Target, a thioesterase domain-containing protein from Micrococcales: MSTARDLVQALHDSDAVSASLGISIDSVEAGRVALRMPVADAMANGHGLVHGGYLFLLADTAFAYSCVSLGRPSVTRTADIAFLAPGRAGSELVARAEARTEAGRTTIVDVRVTQGDELLAEFRGHGTLVSR

Starting nanobody: QVQLQESGGGLVQAGGSLRLSCAASGTKFEFEIDGWYRQAPGKEREFVAAILDDFFIVYADSVKGRFTISRDNAKNTVYLQMNSLKPEDTAVYYCAVFGAKKNDDKSSLYWGQGTQVTVSS

The predicted pose of the binder on its target:
């Protein structure tokens, strides 16, 4: 088992938010993390569509785990998300994070959120190392 | 060249305590995650604990509440306080550093030589 997987797994095991939402690790490589989240009926907004906040939460989690997989545990400094299509109950959301830049104390990671074959959101996070 | 040297291993009765140390020498890191792994006979090396600083500390489930990782930056030394030891904790314990040296673009993984911990029942 790789060091990247070990660190992400240990962080995930203590991540109560992820546990409460059923978020699971699909894969971990250095700078590349895939997560899954089941969609409960209670996650829908008043129009029967998954609340965008859950898409953001999942993407932000994948972003954070991707930073840890690089040995760069980070706090989110900024993040942008584009919501491209609605999510629906019935199948899992998948977030795939890919780190793009490691520069000094900054890590930039792109995350794509999908449901089946449909792209629901694109996310870019800028993280700063949690230490000093 | 980066060198990691573990110390503090030994034989202890179940329920006892040991404190492992890992002193680092050679090239300084711009940042680093310090960690401990262990390997029991016939088993794969497994993760125990890791620390970047006071804000990032993680443990394997099997040691939570019993082991504490810490770092003394002035001494460039990482510690593993092991309390309530069990026979299942018997292993060679390895210090690890996941860090970036000055002028390196990416982090690399460095290992110590290991120190034996034996917990008798």
């Amino acid at each position: 088992m790789s060091t990247a997987r070990d660190l992400v797994q240990a962080l995930h095991d203590s991540d109560a938010v992820s546990a409460s939402l059923g978020i699971s690790i699909d894969s971990v490589e250095a700078g590349r993390v895939a997560l899954r989240m089941p969609v409960a009926d209670a996650m829908a907004n008043g129009h029967g569509l998954v609340h965008g906040g859950y898409l953001f939460l999942l993407a932000d989690t994948a972003f954070a785990y991707s930073c840890v997989s690089l040995g760069r545990p980070s706090v989110t400094r900024t993040a942008d998300i584009a919501f491209l299509a609605p999510g629906r109950a019935g199948s899992e959301l998948v977030a795939r994070a890919e780190a793009r830049t490691e520069a000094g104390r900054t890590t930039i990671v792109d995350v794509r959120v999908t449901q089946g074959d449909e792209l629901l959101a694109e996310f870019r996070g800028h993280g700063t190392l949690v230490s000093r | 060249q980066v060198q990691l040297q573990e110390s503090g291993g030994g034989l202890v009765q179940a329920g006892g305590s040991l404190r492992l140390s890992c002193a680092a020498s050679g090239t300084k890191f711009e940042f680093e995650i310090d960690g401990w792994y262990r390997q029991a006979p016939g088993k794969e090396r497994e993760f125990v604990a890791a620390i970047l600083d006071d804000f990032f500390i993680v443990y394997a489930d099997s040691v939570k509440g019993r082991f504490t990782i810490s770092r003394d930056n002035a001494k460039n030394t990482v510690y593993l306080q092991m309390n309530s030891l069990k026979p299942e904790d018997t292993a060679v314990y390895y210090c690890a550093v996941f860090g970036a040296k000055k002028n390196d673009d990416k982090s690399s993984l460095y290992w110590g030589q290991g120190t034996q911990v034996t917990v008798s029942s």

The site combines a helical face of the target (Thr3, Asp6, Leu7, Ala10, Leu11) with the stretch from Val68 to Pro73 and the tail from Leu129 to Arg132. The nanobody, numbered sequentially, meets the helix largely through framework and CDR3 residues, and the tail through CDR1 and CDR2. All structures and effects described here are model predictions, untested by experiment. Changes are always in the nanobody, and the starting design serves as the current lead until something outperforms it.

Step 1 is Glu30Trp/Asp53Asn/Phe55Arg. Glu30 grazes target Arg132, while Asp53 and Phe55 rest against target Ser131 and Val130, respectively. Predicted affinity falls sharply. Asn53 moves to target Pro73 and Val130, Arg55 keeps Val130, and framework Tyr37 loses its hydrogen bond to target Asp6. A charge beside valine may be costly, but the three changes cannot be separated.

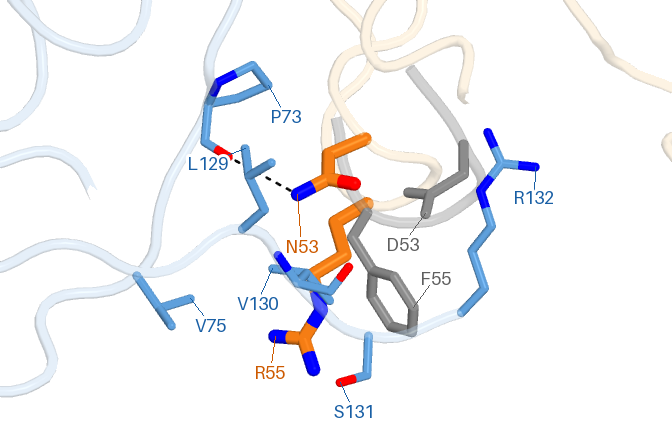
Asp53Asn and Phe55Arg near target Pro73 and Leu129 to Arg132, with old side chains gray, new ones orange and target residues blue. Only one of the repeated predictions is pictured each time, with dashes for its possible hydrogen bonds; the text goes by what most predictions agree on, which may be fewer bonds.

Step 2, Asp54Gly, alters a CDR2 residue with no lasting target contact. The calculation disfavors it. Gly54 makes no contact either, yet framework Phe47 leaves target Leu7 and Ala10. Glycine may loosen the loop, an indirect effect that the contacts cannot establish.

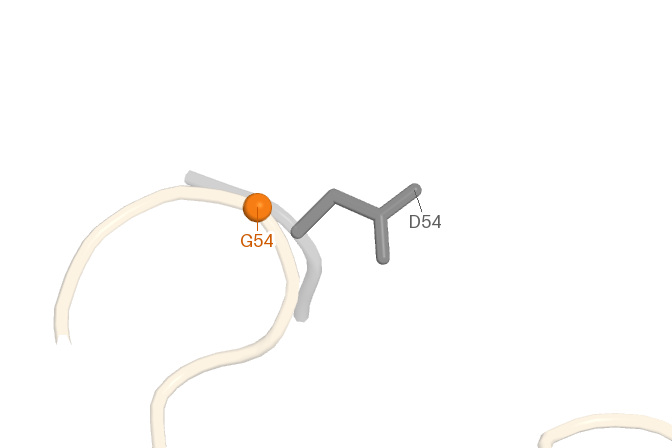
Asp54Gly, with no target residue near enough to draw.

Step 3 combines Ala50Ser/Asp53Gly/Tyr59Gln. Ala50 and Tyr59 only brush target Leu7 and Ala10, and Asp53 lies against target Ser131. Predicted affinity drops. Gly53 gives up Ser131, Gln59 is out of reach, and the Tyr37 hydrogen bond disappears. Thinner contact on both sides of the site could account for the loss.

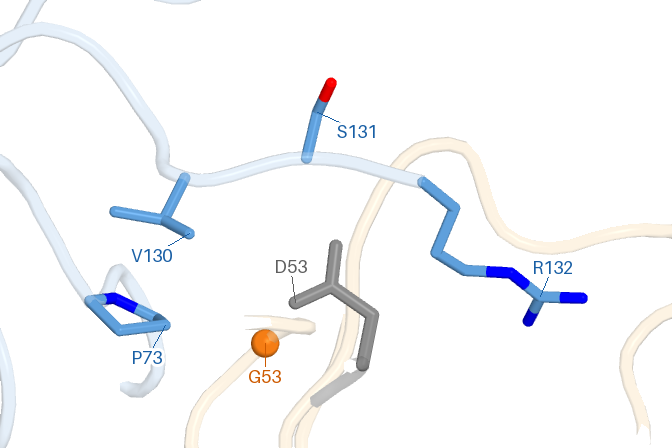
Asp53Gly beside target Pro73, Val130, Ser131 and Arg132.

In step 4, Phe56Tyr adds a hydroxyl to the ring that sits on target Val68 and Pro73. This is disfavored by the calculation. Tyr56 instead touches target Leu11 and hydrogen-bonds to target Ser14. The new bond apparently does not repay the nonpolar contacts surrendered.

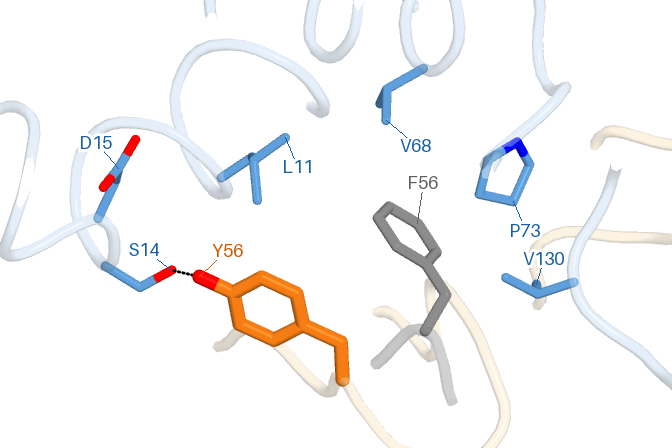
Phe56Tyr among target Leu11, Ser14, Val68 and Pro73.

Step 5 is Asp53Asn/Phe56Trp/Phe98Ile. Asp53 touches target Ser131, Phe56 covers target Val68 and Pro73, and CDR3's Phe98 spans target Thr3, Leu7, Leu70 and Gly71. Predicted affinity falls. Asn53 bonds to the Ser131 backbone and Trp56 keeps both partners, but Ile98 reaches only Thr3. The missing ring at 98 is a plausible cause, though it is not isolated.

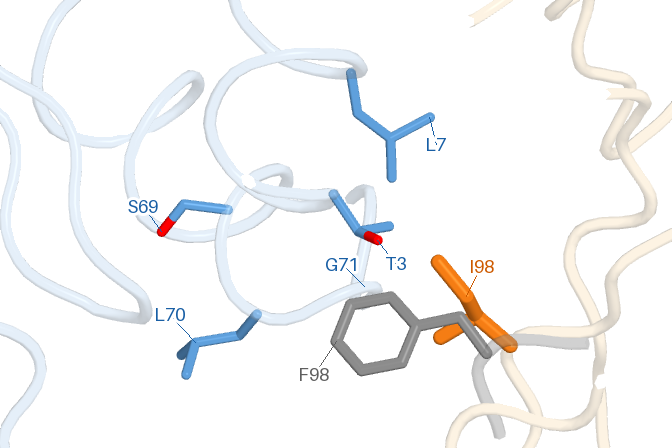
Phe98Ile facing target Thr3, Leu7, Leu70 and Gly71.

Step 6, Asp53Gly/Phe55Gly/Leu109Asp, replaces residues that contact target Ser131, Val130 and Thr3, respectively. The calculation strongly disfavors the set. The nanobody shifts: Gly53 makes a backbone hydrogen bond with target Gly71 and Asp54 pairs with target Arg105, but Asp109 has no steady partner and Phe31 leaves target Arg72 and Leu129. Removing so much nonpolar surface probably undermines the original pose.

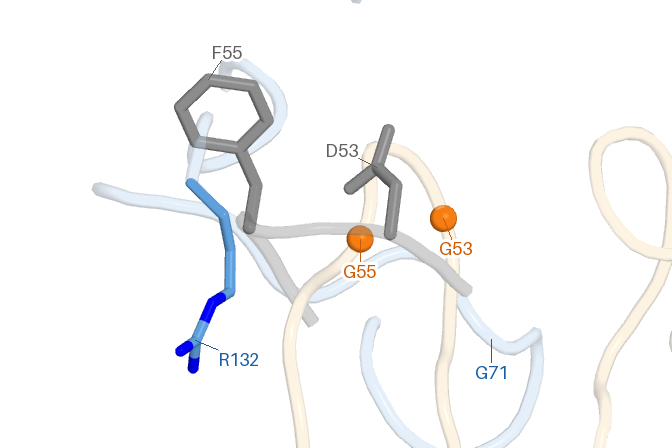
Asp53Gly and Phe55Gly near target Gly71 and Arg132, with the old binder superposed on the new pose.

Step 7 makes Leu52Phe in CDR2, where leucine touches target Pro73, Leu129 and Ser131. Predicted affinity rises, and this becomes the current lead. Phe52 keeps all three partners and adds target Val130. Nearby, Ile33 gains target Leu7, Phe55 gains Ser131 and Phe56 gains target Leu11. The broader ring seems to fill the space between Pro73 and the tail more completely.

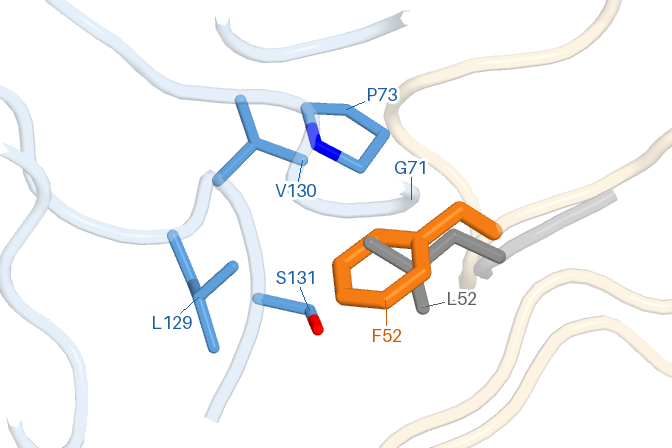
Leu52Phe between target Pro73 and Leu129 to Ser131.

Step 8 tries Lys28Leu/Phe98Tyr/Ala100Tyr on this Phe52 design. Lys28 and Ala100 have no steady partners, while Phe98 covers target Thr3, Leu7, Leu70 and Gly71. The result is a steep fall in predicted affinity. Tyr98 loses Thr3, Tyr100 just grazes target Arg72 and Gly104, and Leu28 stays clear of the target. These small differences do not explain so large a loss.

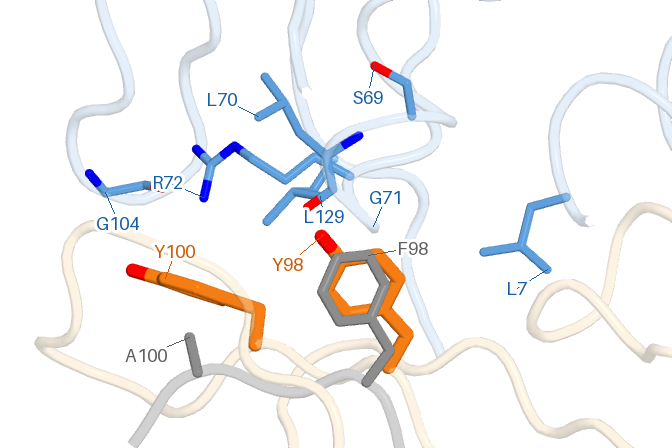
Phe98Tyr and Ala100Tyr near target Leu7, Leu70, Gly71, Arg72 and Gly104.

In step 9, Phe31Leu shrinks the CDR1 side chain lying against target Arg72 and Leu129. The change is disfavored by the calculation. Leu31 retains both partners, but framework Arg71 now sits near the like-charged target Arg132. That repulsion may contribute, and leucine may cover the patch less well than a flat ring.

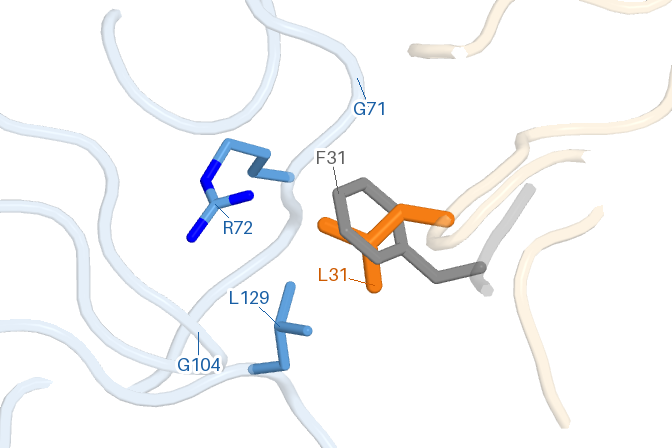
Phe31Leu beside target Arg72 and Leu129.

Step 10 is Phe31Trp/Phe56Val/Val58Ile. Phe31 contacts target Arg72 and Leu129, Phe56 bridges target Leu11, Val68 and Pro73, and Val58 meets target Ala10 and Leu11. Predicted affinity falls a long way. Trp31 and Ile58 keep their partners, with Trp31 also bonding to the target Gly71 backbone. Val56, however, loses all steady contact, and Phe52 slips off target Leu129 and Val130. The emptied site at 56 is a likely contributor.

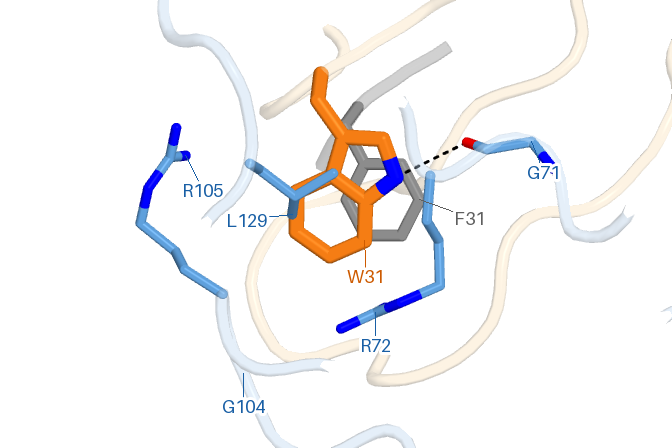
Phe31Trp near target Gly71, Arg72 and Leu129.

Step 11, Lys102Ser, shortens a CDR3 residue that has no stable target contact. It is heavily disfavored by the calculation. Ser102 also finds no partner, while Tyr37 loses its bond to target Asp6 and Phe52 leaves target Leu129 and Val130. The effect appears indirect, with no local contact to explain it.

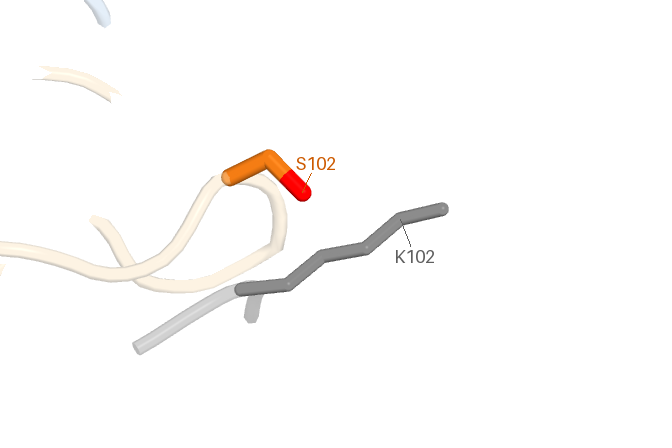
Lys102Ser, with no target residue within drawing range.

Step 12 brings Ile33Phe/Phe52Ile/Asp105Thr. Ile33 nestles against target Leu7, Gly71 and Pro73, Phe52 spans Pro73 and the tail, and Asp105 skims target Arg72 and Glu102. Predicted affinity plunges. The model cannot place this nanobody reliably, so no new contacts can be read. Reshaping two central side chains together may spoil the fit.

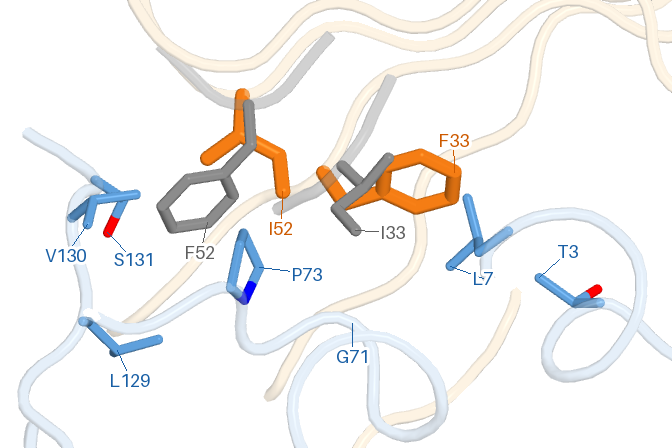
Phe52Ile and Ile33Phe with target Leu7, Gly71, Pro73 and Leu129 to Ser131.

Step 13 revisits those positions with Ile33Val/Phe52Leu/Asp105Ser, starting from the same contacts. The calculation disfavors it. Val33 keeps isoleucine's partners and Ser105 remains peripheral. Leu52 loses target Val130, and the extra contacts that Phe55 and Phe56 gained in step 7 vanish. This fits a preference for the ring at 52.

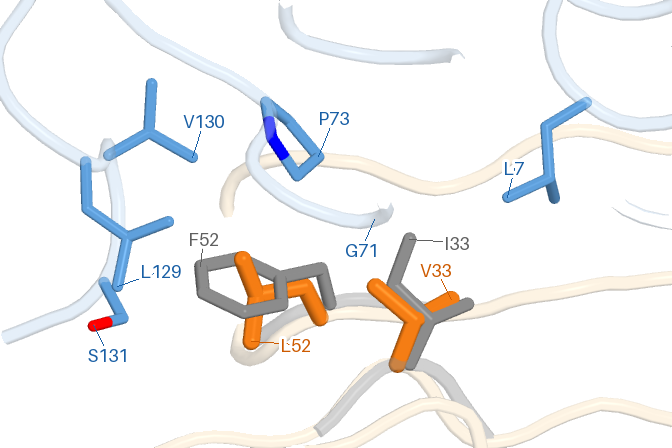
Phe52Leu and Ile33Val facing target Leu7, Gly71, Pro73 and Leu129 to Ser131.

Step 14 tests Phe98Tyr alone, at the ring touching target Thr3, Leu7, Leu70 and Gly71. Predicted affinity is essentially unchanged, and the current lead keeps Phe98. Tyr98 preserves all four contacts and hydrogen-bonds to the target Ser69 backbone, perhaps just offsetting the cost of taking its hydroxyl out of water. This change alone therefore does not account for step 8.

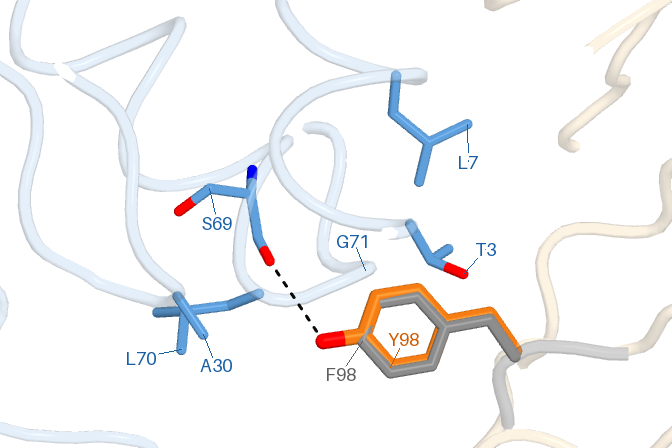
Phe98Tyr among target Thr3, Leu7, Ser69, Leu70 and Gly71.

Step 15 is Ile33Asn/Phe56Tyr/Val58Pro. The old residues together cover target Leu7, Ala10, Leu11, Val68, Gly71 and Pro73. The set is strongly disfavored by the calculation, and no dependable binding geometry emerges. Tyr56 was already unfavorable in step 4. Asparagine on a nonpolar patch and proline in a strand could add to the penalty.

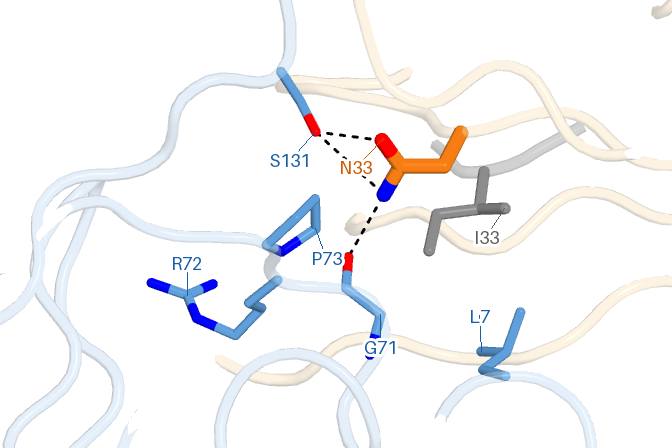
Ile33Asn near target Leu7, Gly71 and Pro73.

Step 16 changes CDR3 with Ala100Tyr/Lys102Ser/Leu109Thr. Only Leu109 has a steady partner beforehand, target Thr3. The calculation favors the combination, which becomes the current lead. Tyr100 lies against target Ala30, Leu70 and Glu102, Ser102 also meets that glutamate, and Thr109 hydrogen-bonds to Thr3 while staying in contact with it. Phe98 gains target Ala4 and Ser69, and Asp53 bonds to the target Ser131 backbone, although Phe31 leaves target Arg72. Ser102 was unfavorable alone and Tyr100 belonged to an unfavorable set, so the benefit probably depends on how these loop residues settle together.

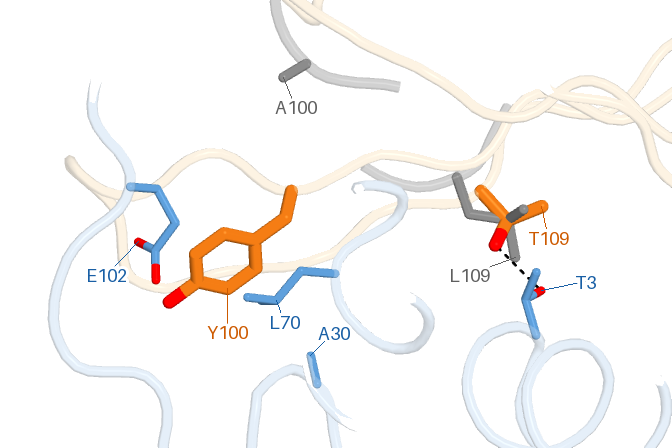
Ala100Tyr and Leu109Thr near target Thr3, Ala30, Leu70 and Glu102, with the old binder superposed on the new pose.

The best design overall carries Leu52Phe/Ala100Tyr/Lys102Ser/Leu109Thr. Its predicted affinity exceeds that of the start, and its interface is modelled with confidence.

Final nanobody: QVQLQESGGGLVQAGGSLRLSCAASGTKFEFEIDGWYRQAPGKEREFVAAIFDDFFIVYADSVKGRFTISRDNAKNTVYLQMNSLKPEDTAVYYCAVFGYKSNDDKSSTYWGQGTQVTVSS

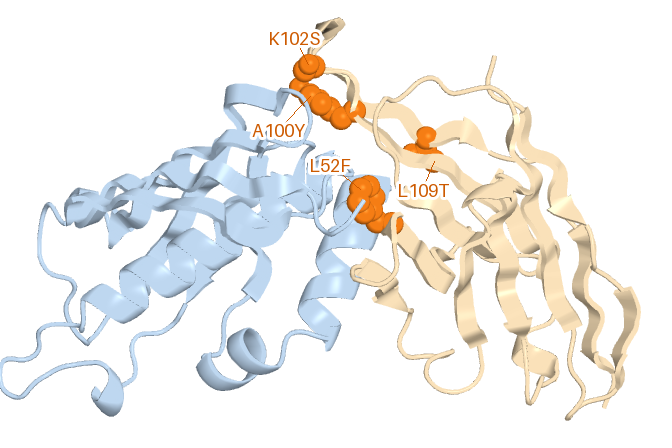
The whole final complex, with the target pale blue, the nanobody pale orange and side chains that differ from the start as orange spheres.

For this target, the predictions favor a broad nonpolar core built around aromatic rings. Phenylalanine suits position 52 between target Pro73 and the tail, position 56 over target Leu11, Val68 and Pro73, and position 31 beside target Leu129. Position 98 accepts phenylalanine or tyrosine against target Leu7 and Leu70. Aliphatic Ile33 and Val58, along with Phe47 and Phe55, complete the contact surface.

Around this core, the favored design has hydrogen bonds from Tyr37 to target Asp6, Asp53 to target Ser131 and Thr109 to target Thr3. Tyr100, Ser102 and Thr109 are supported only as a group. The predictions argue against shrinking the core rings, trading nonpolar contact for a hydrogen bond at 56, and putting glycine at 53 to 55, though some of that evidence comes from combined changes. They also warn against assuming that a loop residue is free to change because it does not touch the target.